# Side-chain replacements in a minibinder against regucalcin

The target was regucalcin from the bacterial family Paenibacillaceae, possibly a single domain of the protein. The binder was a helical minibinder of 88 residues.

Target sequence: MGDMQAKAELVWDIRAALGEGPVWDHRTGRLLWVDIEGRRVHCYDPSEAGDHRTIQLEQRVGAAVPRTAGGLVLAMQYGLYRLDMETEQLTKLGDPEEGIEGNRFNDGKCDEAGRFWAGTMNMKESEPTGSLYCLEADGSLRRALEGITTSNGLGWSPDNRTMYYIDTPTRRVDAFDYDGETGGISNRRTVISYEGEKGFPDGMTVDNEGMLWIAEWGGWQVSRWNPQTGERIGRIPVPAAQVTSCAFGGEDYSELYITTARSWIPDEQLAEQPQAGGLFRARPGVKGSAAGFYGG

Starting binder sequence: MDKKEKKFIKKAKKLLKKLEKAYKKYEKALESGESGEEAREKLADRAEELKRYIKQVLGFIKDTESFEFIEKALKILFKVSLTLSKGR

Folding the sequences together gives this model.
């Protein structure tokens, strides 16, 4: 039974300006996520110890994902970086958008093959100057898509044959045929339309039944969608208007972590949602799977 | 419709009018064969203003007619985005 009455519980009242990019690190039992506008990487410890960590950075960070070899790979405003967790030192890996003023990296995620996919956005969101890039495990970098306004949610079907992708202002979720061996994508098509919906599709994750969980900016929820039918099949209400992303975690991937934002909410409305910018967790009755880590 | 929502929609309507003005000016420049760089920049700025404002207030729109206005504004913003892409 698709019981979508799960409740989102506040688990860290950190009041992020723009919480994003959650990823479960199964090796440590902790959730990594970012505060883009706060320029921070957060590491949430769900154990009784509650040994949380925050790393302050000097530029916007859109995504932070574990590396198989240790440390993190980051998609930041001025390029891609490696972060050493012991020293907190950054090493620049490259900037495919050097010379494109007004862009930054936004969402990013690793596939099962260890490729780091990360996309850019125009910070004014007025022109489609962004791209989706794929950083291969060997360190080579390629542009997979161009003409992107606000690169956001991405994920892969459980059979690893479909890649889903959101360029937020299009108000659609697209699917591509996906070659897991090469990372090649083709046959772009719309599978979900947000026309008539009260939110913008932001971050996304795929559950182990192949359904999409989509955080809805301005929508006060994470919604569950069937990409084969294009229909919403569930929702989890969140007590924040700006719901930004989500990821499965926990030892058995039965917990859905949900990030939120406080940025750009009028002050009167922000006072009425005191938990905005917090990290939330729900138990939706369906599981995800282990996140990919960067192979390089 | 409550008092806060009325304020949100009133400002969104003002911003949409400014966007439509800028759009007409840019279209005129394109038809005359002029470069239109200033008009293009103004149009892009007005589109950013309206889009940013809608993103700020969308979560607080409850009235059906208000939401229908917002959807109309989003469709106009999409059309403007296509126009700006062609003019590069």
């Amino acid at each position: 039974m698709g019981d979508m009455q799960a409740k989102a519980e506040l688990v860290w009242d950190i009041r992020a300006a723009l919480g994003e990019g959650p990823v479960w690190d199964h090796r440590t039992g902790r959730l990594l996520w970012v505060d883009i506008e706060g320029r921070r990487v957060h590491c949430y410890d769900p154990s009784e110890a509650g040994d949380h960590r925050t790393i302050q950075l000097e530029q916007r960070v859109g995504a932070a994902v574990p590396r198989t070899a240790g440390g993190l790979v980051l998609a930041m405003q001025y390029g891609l970086y490696r972060l050493d967790m012991e020293t907190e030192q950054l090493t620049k890996l490259g900037d495919p958008e050097e010379g494109i003023e007004g862009n930054r990296f936004n969402d990013g995620k690793c596939d099962e093959a260890g490729r780091f996919w990360a996309g850019t956005m125009n910070m004014k969101e007025s022109e489609p100057t962004g791209s989706l890039y794929c950083l291969e495990a060997d360190g080579s970098l390629r542009r997979a898509l161009e003409g992107i306004t606000t690169s956001n949610g991405l994920g892969w079907s459980p059979d690893n044959r479909t890649m889903y992708y959101i360029d937020t202002p299009t108000r659609r979720v697209d699917a591509f045929d996906y070659d897991g061996e090469t990372g090649g994508i083709s046959n772009r098509r719309t599978v979900i339309s947000y026309e008539g919906e009260k939110g913008f599709p932001d971050g996304m994750t795929v559950d182990n039944e192949g359904m999409l969980w989509i955080a809805e900016w301005g929508g006060w929820q994470v919604s569950r969608w069937n990409p084969q039918t294009g229909e919403r099949i569930g929702r989890i209400p969140v007590p924040a208007a700006q719901v930004t992303s989500c990821a499965f975690g926990g030892e058995d991937y039965s917990e859905l972590y949900i990030t939120t934002a406080r940025s750009w909410i009028p002050d009167e409305q922000l006072a009425e949602q005191p938990q905005a910018g917090g990290l939330f967790r729900a138990r939706p009755g369906v599981k995800g799977s282990a996140a990919g880590f960067y192979g390089g | 419709m409550d008092k806060k929502e009325k304020k949100f929609i009133k400002k969104a309507k003002k911003l949409l009018k400014k966007l439509e003005k800028a759009y007409k000016k840019y279209e005129k420049a394109l038809e005359s064969g002029e470069s239109g760089e200033e008009a293009r920049e103004k149009l892009a700025d007005r589109a950013e203003e309206l889009k940013r404002y809608i993103k700020q207030v969308l979560g607080f729109i409850k009235d059906t007619e208000s939401f229908e206005f917002i959807e109309k504004a989003l469709k106009i913003l999409f059309k403007v985005s296509l126009t700006l892409s062609k003019g590069r």

The site on the target consisted mostly of loops. It included the aromatic residues Phe200, Trp217, Trp220 and Trp264, along with charged ones such as Lys124, Glu125, Glu127, Arg171 and Lys198.

All structures and outcomes here are model predictions, plausible but untested by experiment. Each step was made on the running best, initially the starting design, and compared with it.

## Step 1: position 55

The first replacement was lysine 55 to glutamine, in the binder's second helix. The lysine formed a salt bridge with target Glu125, lay against Phe200 and Trp217, and made a backbone hydrogen bond to Trp217.

Predicted binding deteriorated after this replacement. The glutamine kept only a hydrogen bond to Glu125. Being shorter and neutral, it probably could not match lysine, which offers a charged tip to the acid and a hydrocarbon stem to the rings.

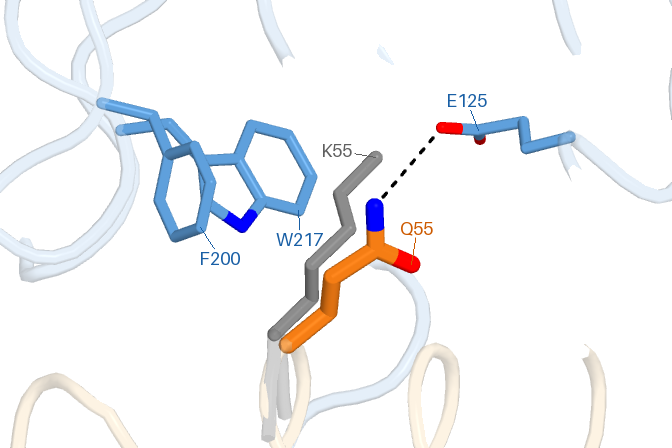
Lysine 55 to glutamine, with the old side chain in gray, the new one in orange, and target Glu125, Phe200 and Trp217 in blue. Dashes in these pictures mark polar contacts in a single prediction; the description keeps to bonds found in a majority of the models.

## Step 2: positions 44 and 55

Alanine 44 to valine was paired with lysine 55 to glutamate, both in the binder's second helix. The alanine only grazed target Ser126 and Glu127, while the lysine bridged to Glu125 and rested on Phe200 and Trp217.

The pair pushed predicted binding sharply downward, and the binder could not be placed reliably. Repulsion between the new glutamate and target Glu125 was a plausible cause, although the valine's share was unknown.

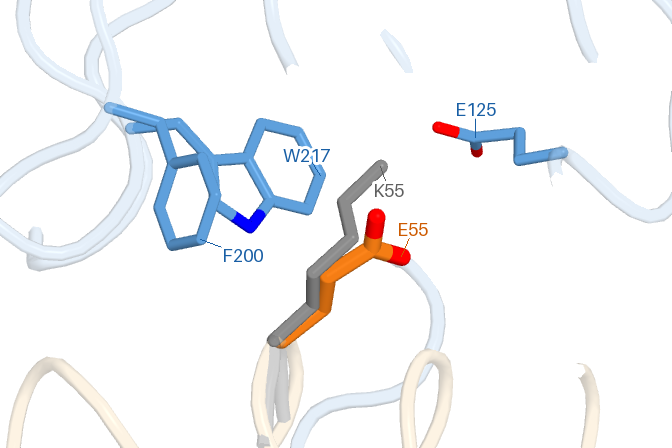
Lysine 55 to glutamate, with target Glu125, Phe200 and Trp217.

## Step 3: position 67

In the binder's third helix, the replacement was phenylalanine 67 to isoleucine. The ring lay along target Gly196, Glu197 and Lys198.

Carrying isoleucine, the binder was predicted to bind worse than the running best. The new side chain made no lasting contact with the target. Elsewhere, binder Lys55 gained a backbone hydrogen bond to target Gln242, and binder Phe60 lost its packing on target Trp220. The cost may have come from this shift as well as from the shorter reach of isoleucine.

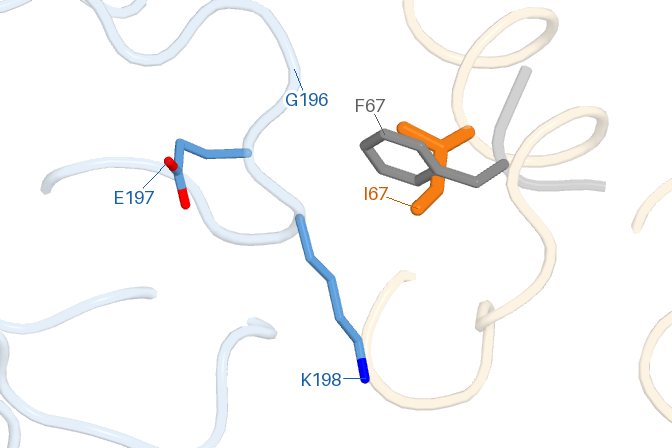
Phenylalanine 67 to isoleucine, with target Gly196, Glu197 and Lys198.

## Step 4: position 58

Next came leucine 58 to alanine, at the end of the binder's second helix. The leucine nestled against target Lys198, Gly199 and Phe200.

Modelled binding deteriorated severely, with no dependable arrangement of the complex. A lone methyl group probably left too much of this nonpolar patch uncovered.

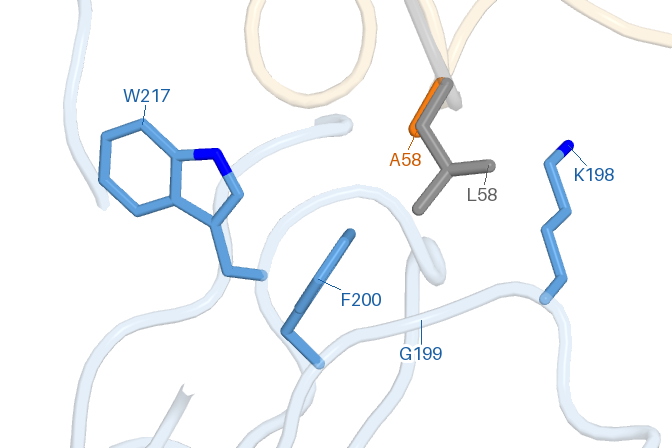
Leucine 58 to alanine, with target Lys198, Gly199, Phe200 and Trp217.

## Step 5: positions 71 and 84

This step combined glutamate 71 to asparagine and leucine 84 to glutamine in the binder's third helix. The glutamate formed a salt bridge with target Arg171 and a hydrogen bond to the backbone of Gly196. The leucine just brushed target Ser126.

Together they drove expected binding far downward, leaving the binder's position uncertain. Neutral asparagine cannot form the salt bridge, which may explain the drop, but neither replacement was tested alone.

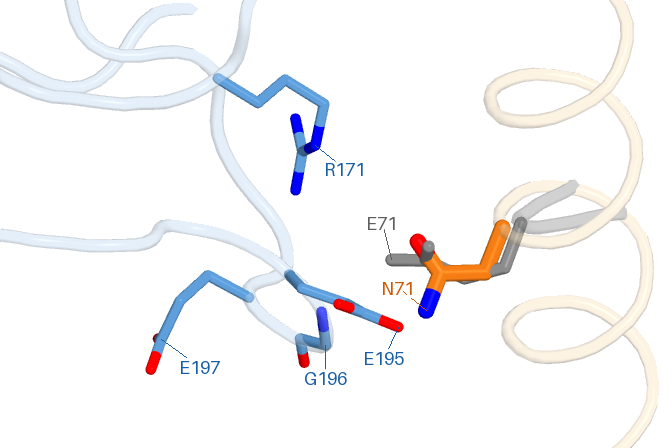
Glutamate 71 to asparagine, with target Arg171, Glu195, Gly196 and Glu197.

## Step 6: positions 8 and 60

The replacements were phenylalanine 8 to methionine, in the binder's first helix, and phenylalanine 60 to asparagine, in the loop after its second. Phe8 made only glancing contact with target Gln269, whereas Phe60 sat against Trp220, Ala241, Ile265 and Gln269.

With both, the binder was predicted to bind far worse than the running best and had no convincing placement. Asparagine seemed too small and polar for this largely hydrophobic pocket, though the methionine could also have contributed.

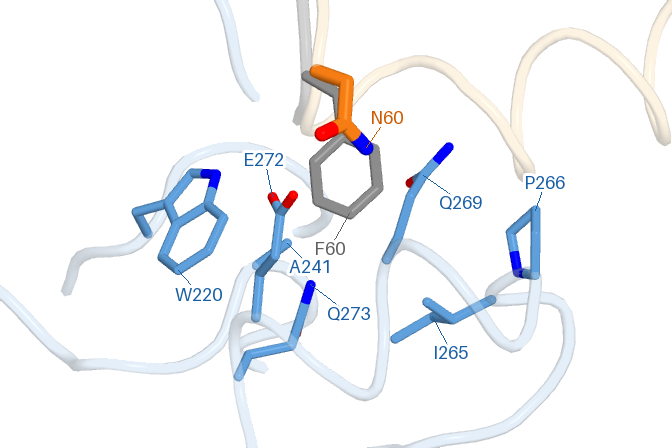
Phenylalanine 60 to asparagine, with target Trp220, Ala241, Ile265 and Gln269 among the surrounding residues.

## Step 7: position 67

The binder's third helix received phenylalanine 67 to lysine, replacing the ring that covered target Gly196 through Lys198.

Computed binding deteriorated greatly, and no trustworthy complex emerged. Lysine fared worse than isoleucine had, suggesting that this position tolerated a nonpolar group better than a positive charge, perhaps because target Lys198 was nearby.

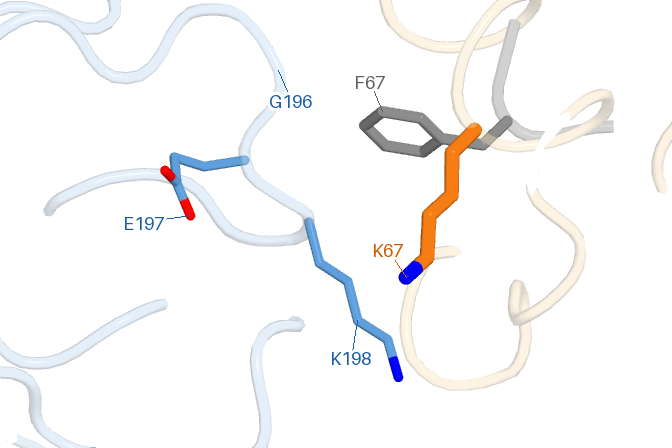
Phenylalanine 67 to lysine, with target Gly196, Glu197 and Lys198.

## Step 8: positions 8 and 58

Phenylalanine 8 to threonine accompanied leucine 58 to tryptophan. Binder Phe8 skimmed target Gln269, and binder Leu58 fitted against target Lys198, Gly199 and Phe200.

These replacements sent predicted binding steeply downward, with no settled binding position. Tryptophan may have been too bulky for the space. Removing the ring at position 8 might also have weakened the binder's own fold.

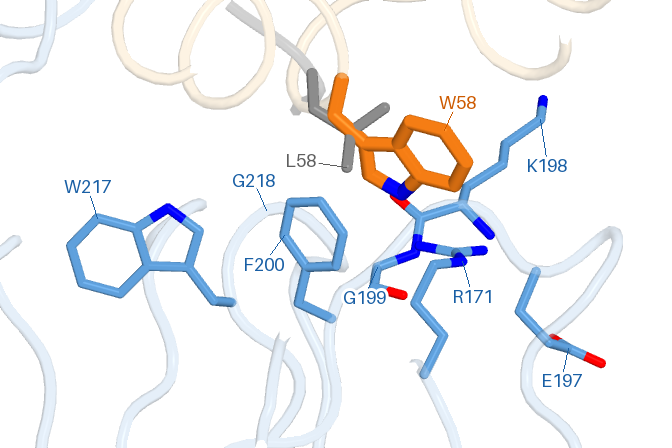
Leucine 58 to tryptophan, overlaid on the earlier design's pose, with target residues including Lys198, Gly199, Phe200 and Trp217.

## Step 9: position 45

The replacement was aspartate 45 to glutamate in the binder's second helix, where the aspartate formed a salt bridge with target Lys124.

Carrying glutamate, the binder was expected to bind like the running best, which was retained. The longer acid held no persistent contact with the target, so the original bridge probably contributed little, as is common for ion pairs exposed to water.

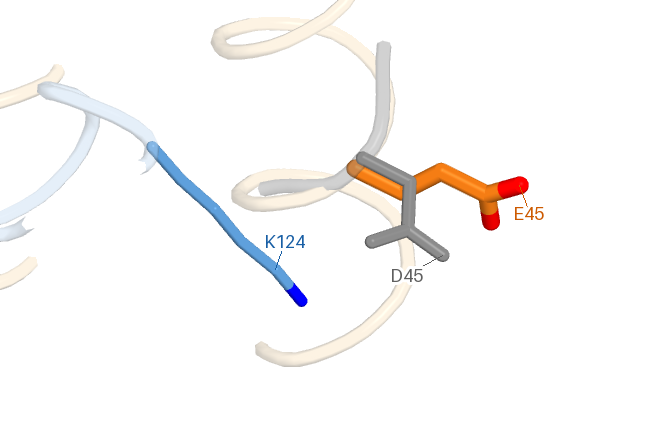
Aspartate 45 to glutamate, with target Lys124.

## Step 10: positions 56 and 60

Glutamine 56 to aspartate was combined with phenylalanine 60 to leucine. The binder's glutamine leaned on target Trp264, and its phenylalanine occupied the pocket of target Trp220, Ala241, Ile265 and Gln269.

Predicted binding deteriorated drastically, and the docking became unreliable. Leucine lacks the flat face of a ring, and aspartate is a poor packing partner for tryptophan. Either could have been responsible.

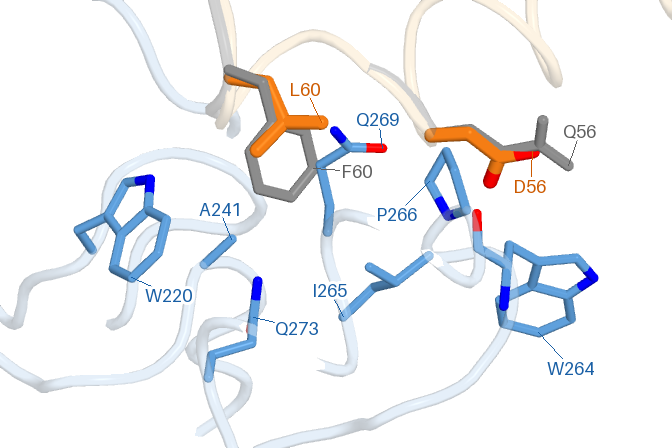
Phenylalanine 60 to leucine and glutamine 56 to aspartate, overlaid on the earlier design's pose, with target residues including Trp220, Trp264 and Ile265.

## Step 11: position 59

Glycine 59 to alanine added a methyl group to the loop following the binder's second helix. The glycine's backbone was hydrogen-bonded to target Trp220.

The addition pushed modelled binding far downward, and the binder found no well-defined position. Glycine permits backbone angles that other residues strain to adopt, so alanine probably distorted the turn or crowded the target.

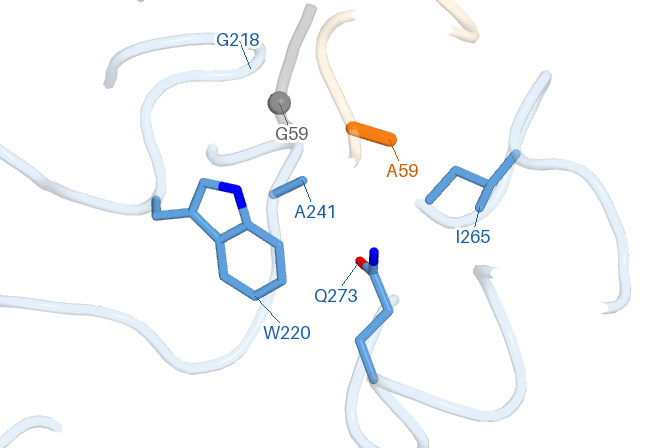
Glycine 59 to alanine, with target residues including Gly218, Trp220 and Ala241.

## Step 12: position 60

Phenylalanine 60 to histidine was made alone, at the binder loop position that contacted target Trp220, Ala241, Ile265 and Gln269.

With histidine, the binder was predicted to bind much worse than the running best and lacked a credible placement. Histidine is aromatic but smaller and more polar. Consistent with the asparagine and leucine variants, the pocket appeared to favor a large, nonpolar ring.

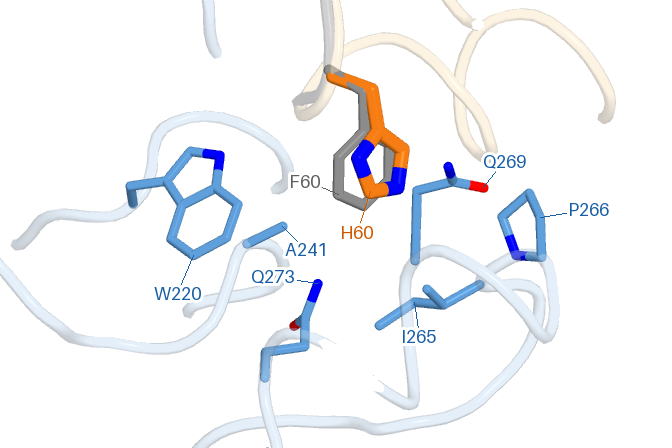
Phenylalanine 60 to histidine, overlaid on the earlier design's pose, with target residues including Trp220, Ala241, Ile265 and Gln269.

## Step 13: position 58

Leucine 58 to isoleucine moved the branch point of the binder side chain that rested on target Lys198, Gly199 and Phe200.

Predicted binding improved greatly, and this design became the running best. The isoleucine packed against Lys198 and Phe200, while binder Arg52 and Lys55 both gained contact with target Trp264. The new shape may have let the second helix settle more closely. Alongside the alanine and tryptophan variants, this suggested a preference for a medium-sized aliphatic group.

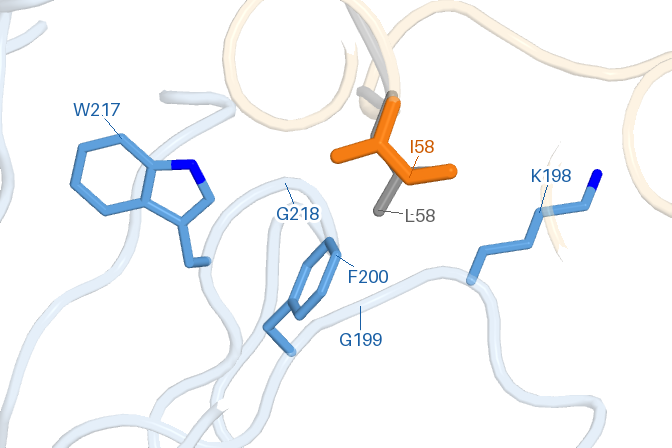
Leucine 58 to isoleucine, with target residues including Lys198, Gly199, Phe200 and Trp217.

## Step 14: positions 8 and 84

On the design containing Ile58, phenylalanine 8 to isoleucine was joined by leucine 84 to phenylalanine. Binder Phe8 hardly reached target Gln269, and binder Leu84 now lay against target Glu127.

The combination pushed expected binding strongly downward. Both new side chains kept their predecessors' contacts, but binder Ile54, Lys55 and Leu74 lost their packing on target Phe200, Trp264 and Arg171, respectively. Local contacts did not explain the drop, and either replacement might have shifted the helices.

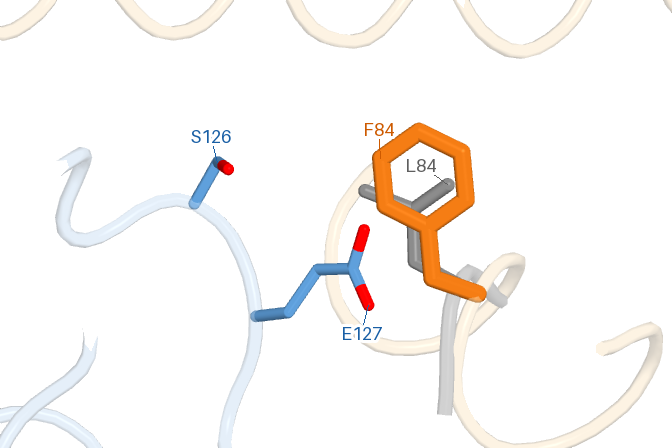
Leucine 84 to phenylalanine, with target Ser126 and Glu127.

## Step 15: positions 51 and 67

Lysine 51 to phenylalanine, in the binder's second helix, was paired with phenylalanine 67 to leucine in its third. The lysine lay against target Glu125 and hydrogen-bonded to its backbone. Phe67 covered target Gly196 through Lys198.

Carrying both, the binder was predicted to bind better than the running best, and it took over that role. Binder Phe51 packed on target Glu125, Pro169 and Phe200, while Leu67 only grazed target Lys198. Binder Phe60 also regained contact with target Ala241. The added nonpolar packing at position 51 may have outweighed the contact lost at 67, but the two effects were not separated.

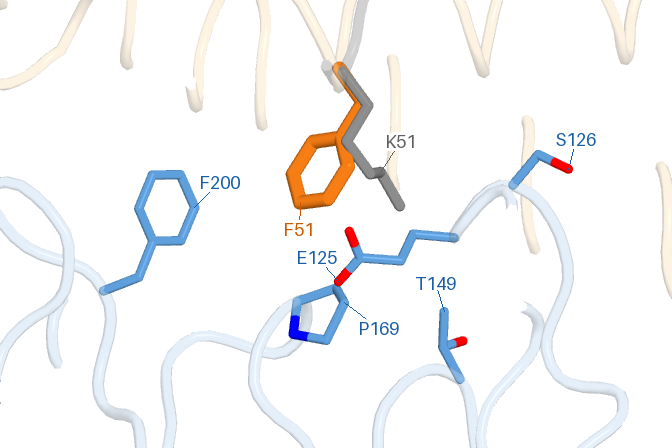
Lysine 51 to phenylalanine, with target residues including Glu125, Pro169 and Phe200.

## Step 16: position 20

Glutamate 20 to lysine reversed a charge in the binder's first helix, at a residue with no regular contact with the target.

Computed binding remained comparable, and the replacement was not kept. The lysine also stayed clear of the target, which probably explained the indifference.

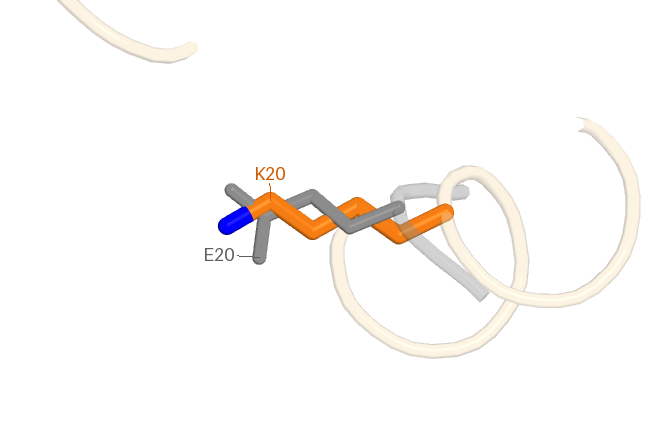
Glutamate 20 to lysine, with no target residue near enough to be drawn.

## Step 17: positions 52 and 84

Arginine 52 to glutamine, in the binder's second helix, came with leucine 84 to methionine in its third. The arginine rested on target Trp264 and the leucine on target Glu127.

The pair left predicted binding about where it was, and the running best stood. The glutamine hydrogen-bonded to target Glu125 and the backbone of Lys124, and the methionine stayed against Glu127. Binder Ser85 lost contact with target Pro128. The new hydrogen bonds may have roughly offset the lost packing.

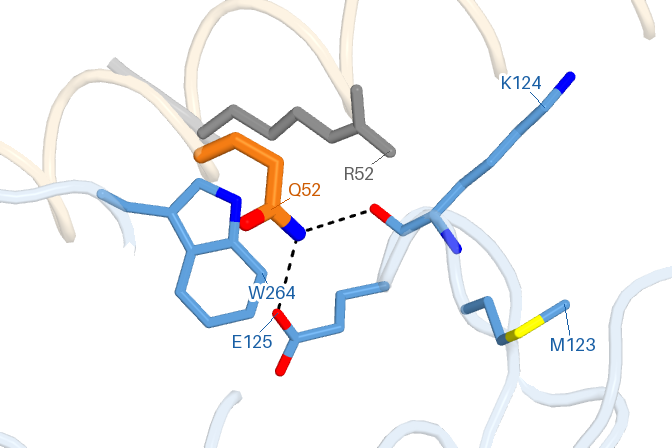
Arginine 52 to glutamine, with target Met123, Lys124, Glu125 and Trp264.

## The resulting design

The overall best came from step 15 and carried leucine 58 to isoleucine, lysine 51 to phenylalanine and phenylalanine 67 to leucine. It was predicted to bind far better than the starting design, with a confidently modelled interface.

Final binder sequence: MDKKEKKFIKKAKKLLKKLEKAYKKYEKALESGESGEEAREKLADRAEELFRYIKQVIGFIKDTESLEFIEKALKILFKVSLTLSKGR

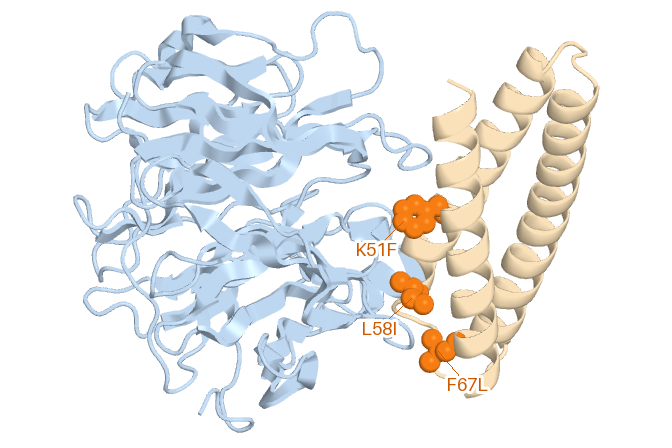
The final complex, with the target in pale blue, the binder in pale orange, and side chains that differ from the start as orange spheres.

## What the predictions favor at this site

The predictions favored a nonpolar cluster around target Phe200, formed by binder Phe51, Ile54, Ile58 and Leu74. Isoleucine at 58 gave the clearest single gain, while the ring at 51 was supported only together with Leu67. In the binder's loop, the model preferred glycine at 59 and phenylalanine at 60, facing target Trp220 and Ile265.

Beside that core, it favored a long, positive side chain at binder position 55 for target Glu125 and Trp217. An acid at 71 for target Arg171 was also supported, though less directly. Binder positions 20, 45 and 52 appeared more permissive.

The predictions argued against shrinking position 58 to alanine, adding a side chain at 59, putting a more polar ring at 60, removing the charge at 55 or placing lysine at 67. Paired replacements also cast doubt on bulk at 58 and on losing binder Phe8, since every variant lacking that ring fared much worse despite its slight contact with the target.